Designing a minibinder for a Pseudomonadota mobile element protein

The surface this binder covers, on a mobile element protein from Pseudomonadota, is mostly helical. One helix presents methionine, leucine and tyrosine side chains with arginines at either end, and the first turn of another helix lies nearby. The structures and outcomes described here are all computed, and none has been measured.

Target: MLLSERQRLQITPKGLHPSIEAIVAAIKAQLDEIEGQMVGHVREHFGELDRLLQSASGIGPVASATLIAELPELGRLNRREIAALVGIAPMANDSGASKGRRRIQGGRFDVRRVLYMAALTASRRNPTIKTFYDRLIAAGKLPKVALVACMRKLLTTLNAMVRTNKTWDNSLHGA

Starting binder, 63 residues: MIENLSPEEKVEFEYLKTELAKRYPKEFGDPADEPLLVEFFQSLKSYGISVDEAIKEVDELHQ

The predicted pose of the binder on its target:
Amino acid sequence: MLLSERQRLQITPKGLHPSIEAIVAAIKAQLDEIEGQMVGHVREHFGELDRLLQSASGIGPVASATLIAELPELGRLNRREIAALVGIAPMANDSGASKGRRRIQGGRFDVRRVLYMAALTASRRNPTIKTFYDRLIAAGKLPKVALVACMRKLLTTLNAMVRTNKTWDNSLHGA
Amino acid sequence: MIENLSPEEKVEFEYLKTELAKRYPKEFGDPADEPLLVEFFQSLKSYGISVDEAIKEVDELHQ
Repeated sequence: MLLSERQRLQITPKGLHPSIEAIVAAIKAQLDEIEGQMVGHVREHFGELDRLLQSASGIGPVASATLIAELPELGRLNRREIAALVGIAPMANDSGASKGRRRIQGGRFDVRRVLYMAALTASRRNPTIKTFYDRLIAAGKLPKVALVACMRKLLTTLNAMVRTNKTWDNSLHGA
Repeated sequence: MIENLSPEEKVEFEYLKTELAKRYPKEFGDPADEPLLVEFFQSLKSYGISVDEAIKEVDELHQ
């Protein structure tokens, strides 16, 4: 109904609907402004870290801000510890196991989602990640298993980049 | 942000958002995540990955 209401406001007689539309527009504008301010604050206070993270293909300003905010342990743990902390378990399709996935995801869901979006593009376009993905496929792994492995490789590489203060380097097989 | 998209890109983005939210509402259906989805879309465009290709890959992940 609300979506239909917004569409109808473009063709609906004014009155009650203009006041509702004004409220909706104000809320939407405030949300957009808050998101823009968040990205700006991250850049002001974590500029070097943000630049490091964004050097990885698929990691943009919002993804970087999410990682900075939701994964402060990045660069402070070894590769095994950081992967365990994020909980990069198989991305099971389950309506019933959503509670299990939620438990595994505890505060790190946003991190896993960032990694999986990045891994999706990186498995196609990042020479290091693509080579890794293609090798797993050739070894008979299911695409979703290979993608989860790419998420883990991306995470551990980002962790090493932060630890060593070095940007992404496609000439290496990941740290 | 969505305001940085061209009119044509906004149409394509809305298609991506709607299709993903329909299929996987827990992962893609929260309006608060729109900035992340816009960024994902822009990444796809920058690497020449079509929206339909991206949706197929997300489907492969979920079977």

Each design adds mutations to the running best, initially the starting binder, and is compared with it. Mutations always refer to the binder.

1. The first design combines M1->R, D33->W, F40->V and H62->T. On the target, M1 touches E35, D33 forms a salt bridge with R113, F40 rests on M117 and L120, and H62 grazes Y116. Per the model, this set probably lowers affinity sharply. No reliable bound arrangement emerges, so there are no new contacts to read and no way to blame one mutation. The set is dropped.

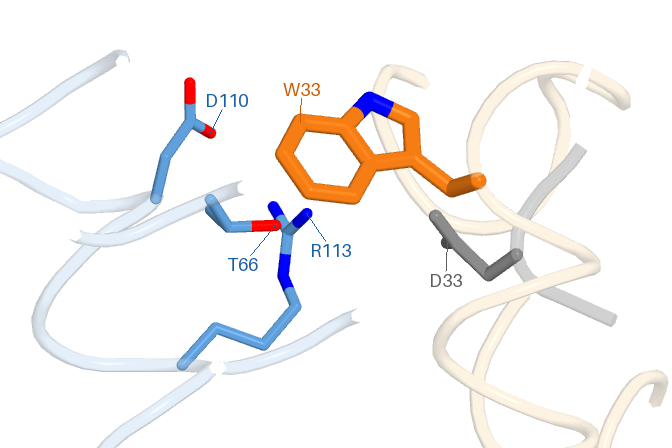
D33->W near target T66, D110 and R113, with the old side chain gray, the new one orange and target residues blue. In every panel, a dashed line is a polar contact in that particular model; only those that persist from model to model count as bonds in the text.

2. E39->Q alters a helix 3 glutamate that lies against target G60, P61 and V62 and hydrogen bonds to the backbone of V62 and A63. The mutation is expected to weaken binding and is not kept. Glutamine preserves the hydrogen bonds but loses P61, and binder E53 and E57 lose some packing elsewhere. Backbone NH groups at the start of a helix often favor a negative partner, so the missing charge is a plausible cause.

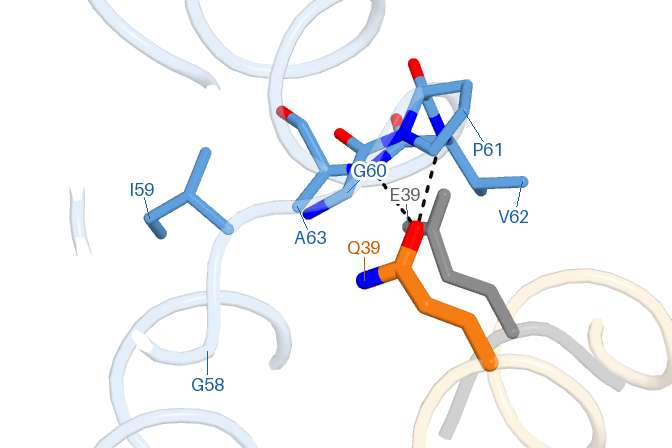
E39->Q beside the target stretch from G58 to A63.

3. Y24->H changes a loop residue that has no consistent contact with the target. Predicted affinity turns out much higher, and this becomes the running best. Histidine has no consistent contact either, but the binder shifts. Its S43 and H62 now hydrogen bond to target T121 and Y116, and its L61 reaches P143. Meanwhile, binder I49 leaves T121 and R124, and Y47 loses a backbone hydrogen bond with R125. The benefit seems indirect, perhaps arising from how the loop positions the helices.

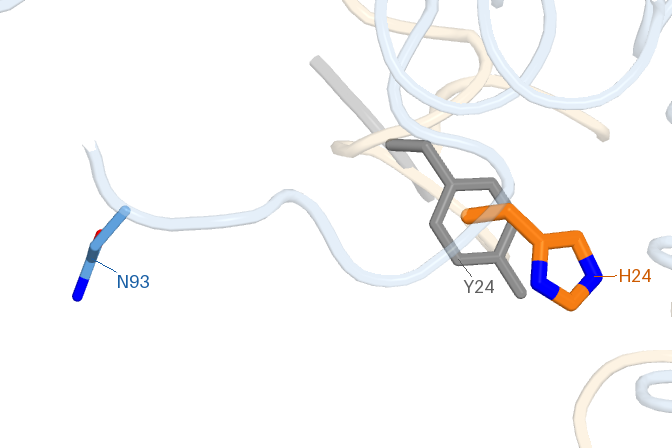
Y24->H, shown with target N93.

4. F28->I replaces a helix 2 aromatic ring that sits against target Y116 and M117. The model suggests a large drop in affinity, and phenylalanine stays. The variant has no convincing docked position. A shorter, branched side chain may leave too much of this patch uncovered in the present binder.

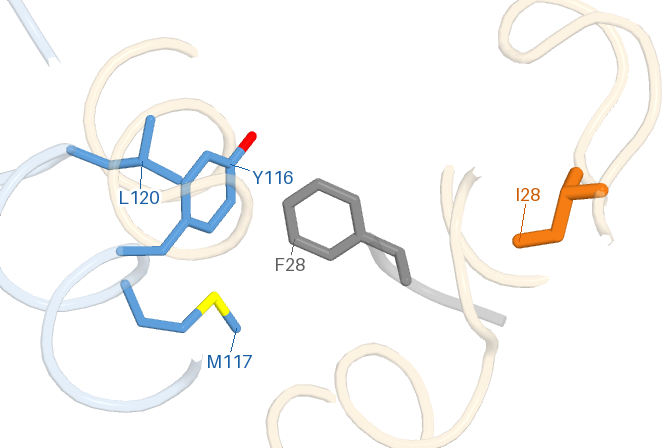
F28->I laid onto the earlier design's pose, with target Y116, M117 and L120.

5. L37->M changes a helix 3 leucine that only brushes target M117. It is expected to weaken binding and is set aside. Methionine does settle against M117, but binder H62 stops packing against Y116. The added contact may not repay that loss and the cost of ordering a more flexible side chain.

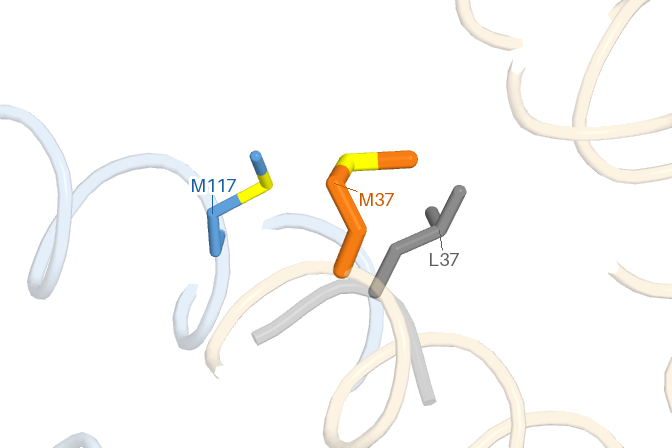
L37->M next to target M117.

6. Y47->F removes the hydroxyl from a helix 3 tyrosine that hydrogen bonds to target S57 and leans on T121 and R125. Computed affinity comes out lower, so the running best stands. The ring still meets T121 and R125, but the bond to S57 is gone. That bond probably helps while the binder sits this way.

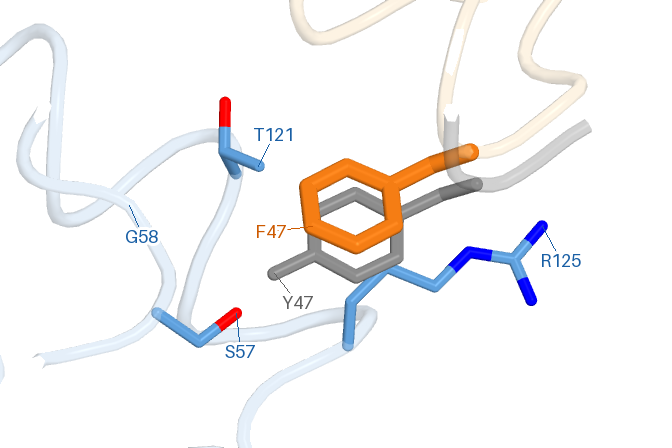
Y47->F among target S57, G58, T121 and R125.

7. F28->M puts a flexible chain in place of the ring covering target Y116 and M117. Per the model, it probably reduces affinity greatly, and it is discarded. As with isoleucine, the binder finds no dependable placement. Hydrophobic character alone appears insufficient here, at least with the present neighbors.

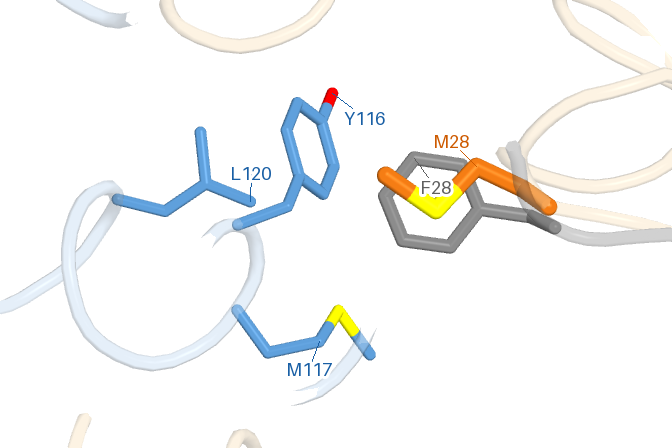
F28->M overlaid on the earlier design's pose, with target Y116, M117 and L120.

8. F40->Q makes a polar residue of the helix 3 phenylalanine resting on target M117 and L120. Binding is expected to weaken, and the mutation is not carried forward. Glutamine keeps M117 and hydrogen bonds to T121, but it loses L120. Binder S43 also gives up its own bond to T121, and H62 no longer packs against Y116. In effect one hydrogen bond replaces another, which likely cannot make up for the reduced nonpolar cover.

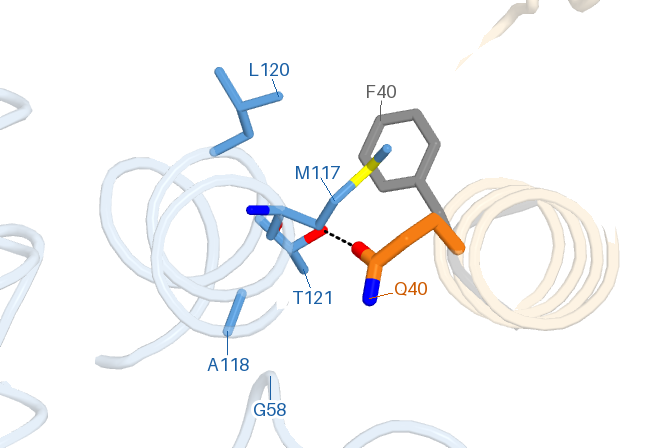
F40->Q with target G58, M117, A118, L120 and T121.

9. D33->S shortens the helix 3 aspartate that touches target R113 and forms a salt bridge with it. Predicted affinity ends up far lower, and aspartate stays. Serine hardly reaches R113, and the binder moves, losing contacts with target Y116, V62 and T121 while gaining others with F109 and R124. A small neutral side chain offers neither charge pairing nor much packing, which may leave this edge unanchored.

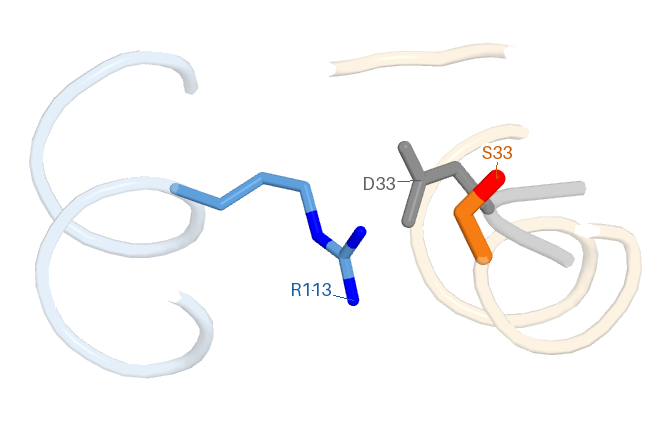
D33->S beside target R113.

10. E57->V replaces a helix 4 glutamate that lies along target R124 and pairs with its charge. The model points to a steep fall in affinity, so the design is dropped. Valine touches L120 instead, while binder E27 leaves Y116 and binder S43 loses its hydrogen bond to T121. A small hydrophobic contact seems a poor trade for the salt bridge, and valine is also less comfortable in a helix.

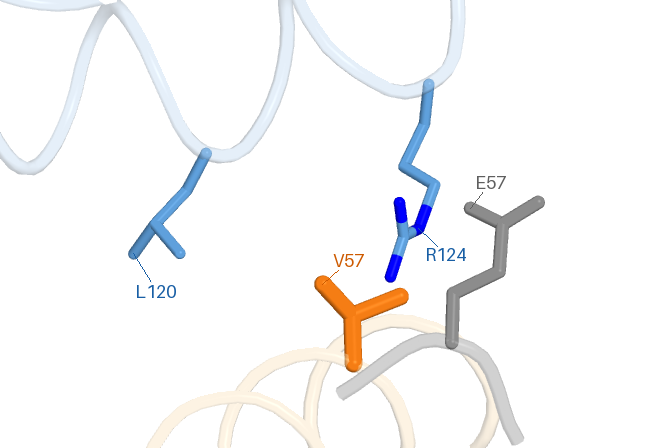
E57->V near target L120 and R124.

11. D33->M and Y47->Q come together. D33 holds the salt bridge to target R113, while Y47 hydrogen bonds to S57 and contacts T121 and R125. The pair is expected to improve binding and becomes the running best. M33 lies against both R113 and M117, and Q47 retains only R125. Binder M1 gains target V62 and binder I49 regains R124, though H62 stops packing against Y116. Unlike serine, methionine may replace the salt bridge with useful packing along the arginine's hydrocarbon stem, but neither mutation is tested alone.

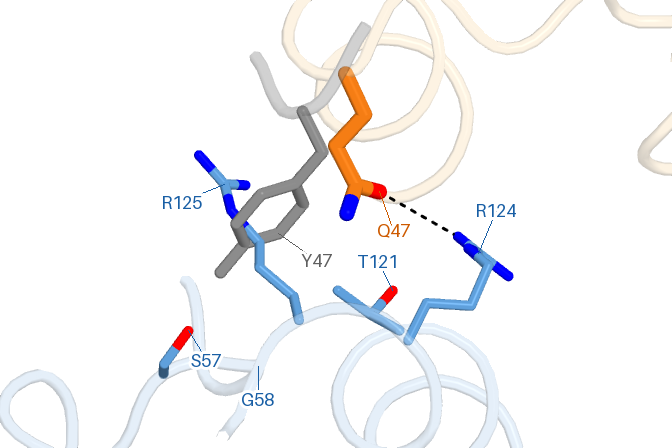
Y47->Q with target S57, G58, T121, R124 and R125.

12. E27->D and D30->R alter helix 2 and the loop after it. E27 only skims target Y116 and K144, while D30 has a salt bridge to R113 in the running best. Modelled affinity turns out lower, and both mutations are left behind. D27 still just grazes Y116, and R30 contacts F109 instead of R113. Putting a positive charge where the arginine had an acidic partner is the likelier problem, although the two effects cannot be separated.

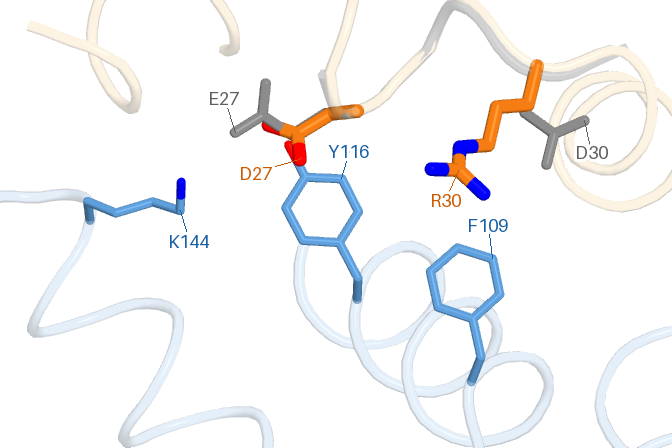
E27->D and D30->R, with the old binder laid onto the new pose beside target F109, Y116 and K144.

13. F28->L returns to the ring that covers target Y116 and M117. Per the model, it probably boosts affinity, and it joins the running best. Leucine touches only Y116, while binder L37 now meets M117. Binder I49 and the E57 salt bridge both move from target R124 to R125, and Q47 loses its packing there. With M33 and L37 covering M117, a large ring at 28 may no longer be needed.

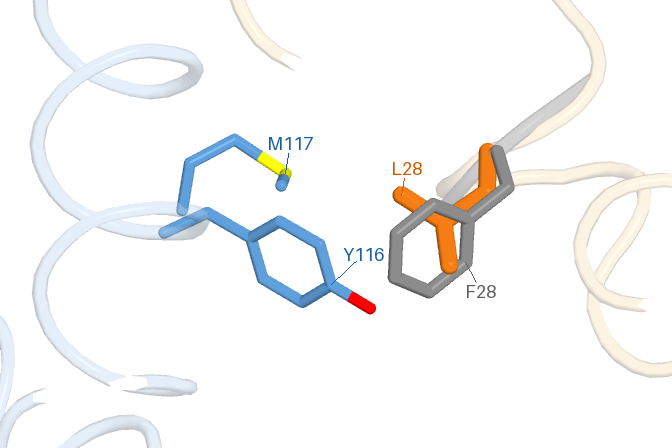
F28->L, with the old binder superposed on the new pose beside target Y116 and M117.

14. This design combines K22->S, L28->I, Q42->L and Q47->Y. K22 and Q42 make no lasting target contact, L28 rests on target Y116, and Q47 is only marginally in touch with R125. The combination is expected to strengthen binding and becomes the running best. I28 keeps Y116, the restored tyrosine lies against R125, and S22 and L42 remain without lasting contacts. No single mutation can be credited. Still, the isoleucine that fares so poorly in design 4 is tolerated here, which suggests that position 28 depends on its surroundings.

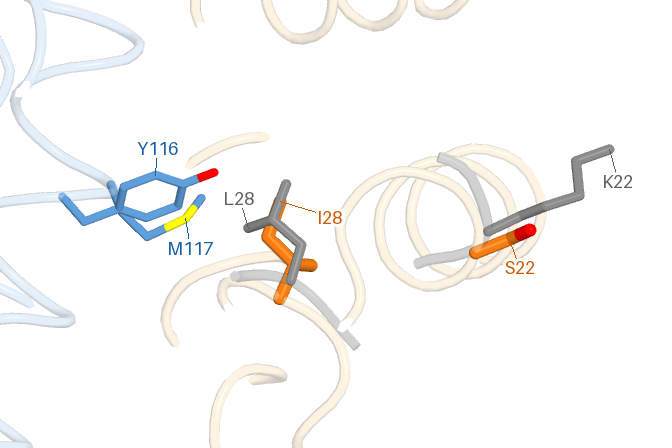
L28->I and K22->S, shown with target Y116 and M117.

15. V58->W enlarges a helix 4 valine that contacts target L120. Predicted affinity comes out lower, so valine stays. Tryptophan spreads over Y116, M117 and L120, but binder I28 loses Y116, binder L61 loses R124, and E57 loses a backbone hydrogen bond with R124. The bulky ring probably displaces neighbors that already fit well.

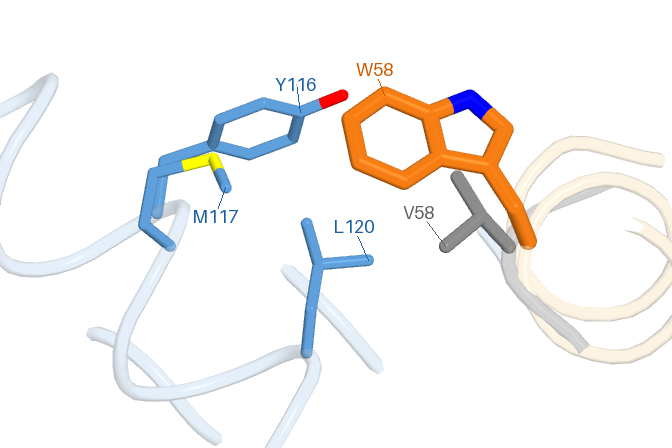
V58->W against target Y116, M117 and L120.

16. E39->M replaces the glutamate that nestles against target G60, P61 and V62 and bonds to the V62 and A63 backbone. The model indicates much lower affinity, and the mutation is rejected. The binder docks differently, with M39 against target V24 and K28. Methionine cannot reproduce those hydrogen bonds, whereas glutamine can and costs less, so they likely help fix the binder's position.

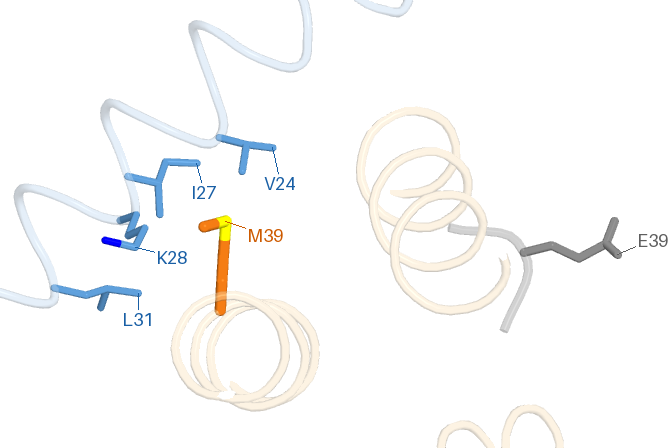
E39->M, with the old binder laid onto the new pose near target V24, I27, K28 and L31.

The best design overall is design 14, which has a confidently modelled interface and is predicted to bind far better than the start. Its net mutations are K22->S, Y24->H, F28->I, D33->M and Q42->L, with position 47 back at tyrosine.

Final binder: MIENLSPEEKVEFEYLKTELASRHPKEIGDPAMEPLLVEFFLSLKSYGISVDEAIKEVDELHQ

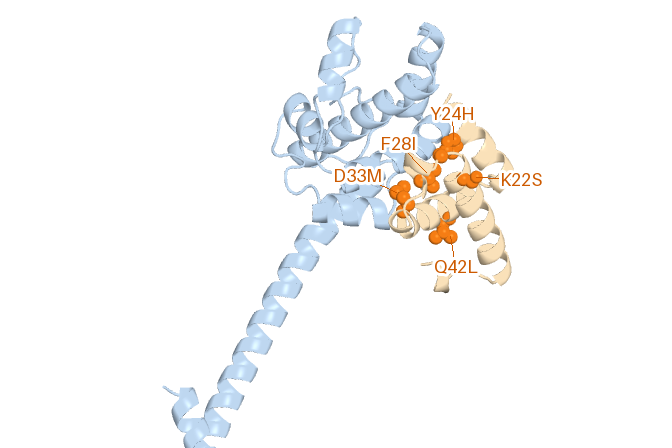
The whole final complex, with the target pale blue, the binder pale orange and side chains that differ from the start as orange spheres.

For this target, the predictions favor a hydrophobic center flanked by acidic residues. Binder M33, L36, L37 and F40 cover target M117, with L36 also reaching V62, A63 and V114. Binder I28 and H62 meet Y116, a compact V58 sits on L120, and L61 reaches L120, Y133 and L147. Position 28 accepts leucine or isoleucine in the later designs that carry M33.

Around that center, the predictions favor glutamate at binder position 39 for the target's V62 and A63 backbone, and acids facing its arginines: D30 at R113, E60 at R124 and E57 at R125. Binder Y47 and I49 also pack against R125. Histidine is favored over tyrosine at 24, despite making no steady contact.

The changes to avoid, by these predictions, are removing the charge at 39 or 57, serine at 33, glutamine at 40, methionine at 37, phenylalanine at 47, tryptophan at 58 and, less certainly, arginine at 30. Check what the neighbors lose before counting a new contact as a gain.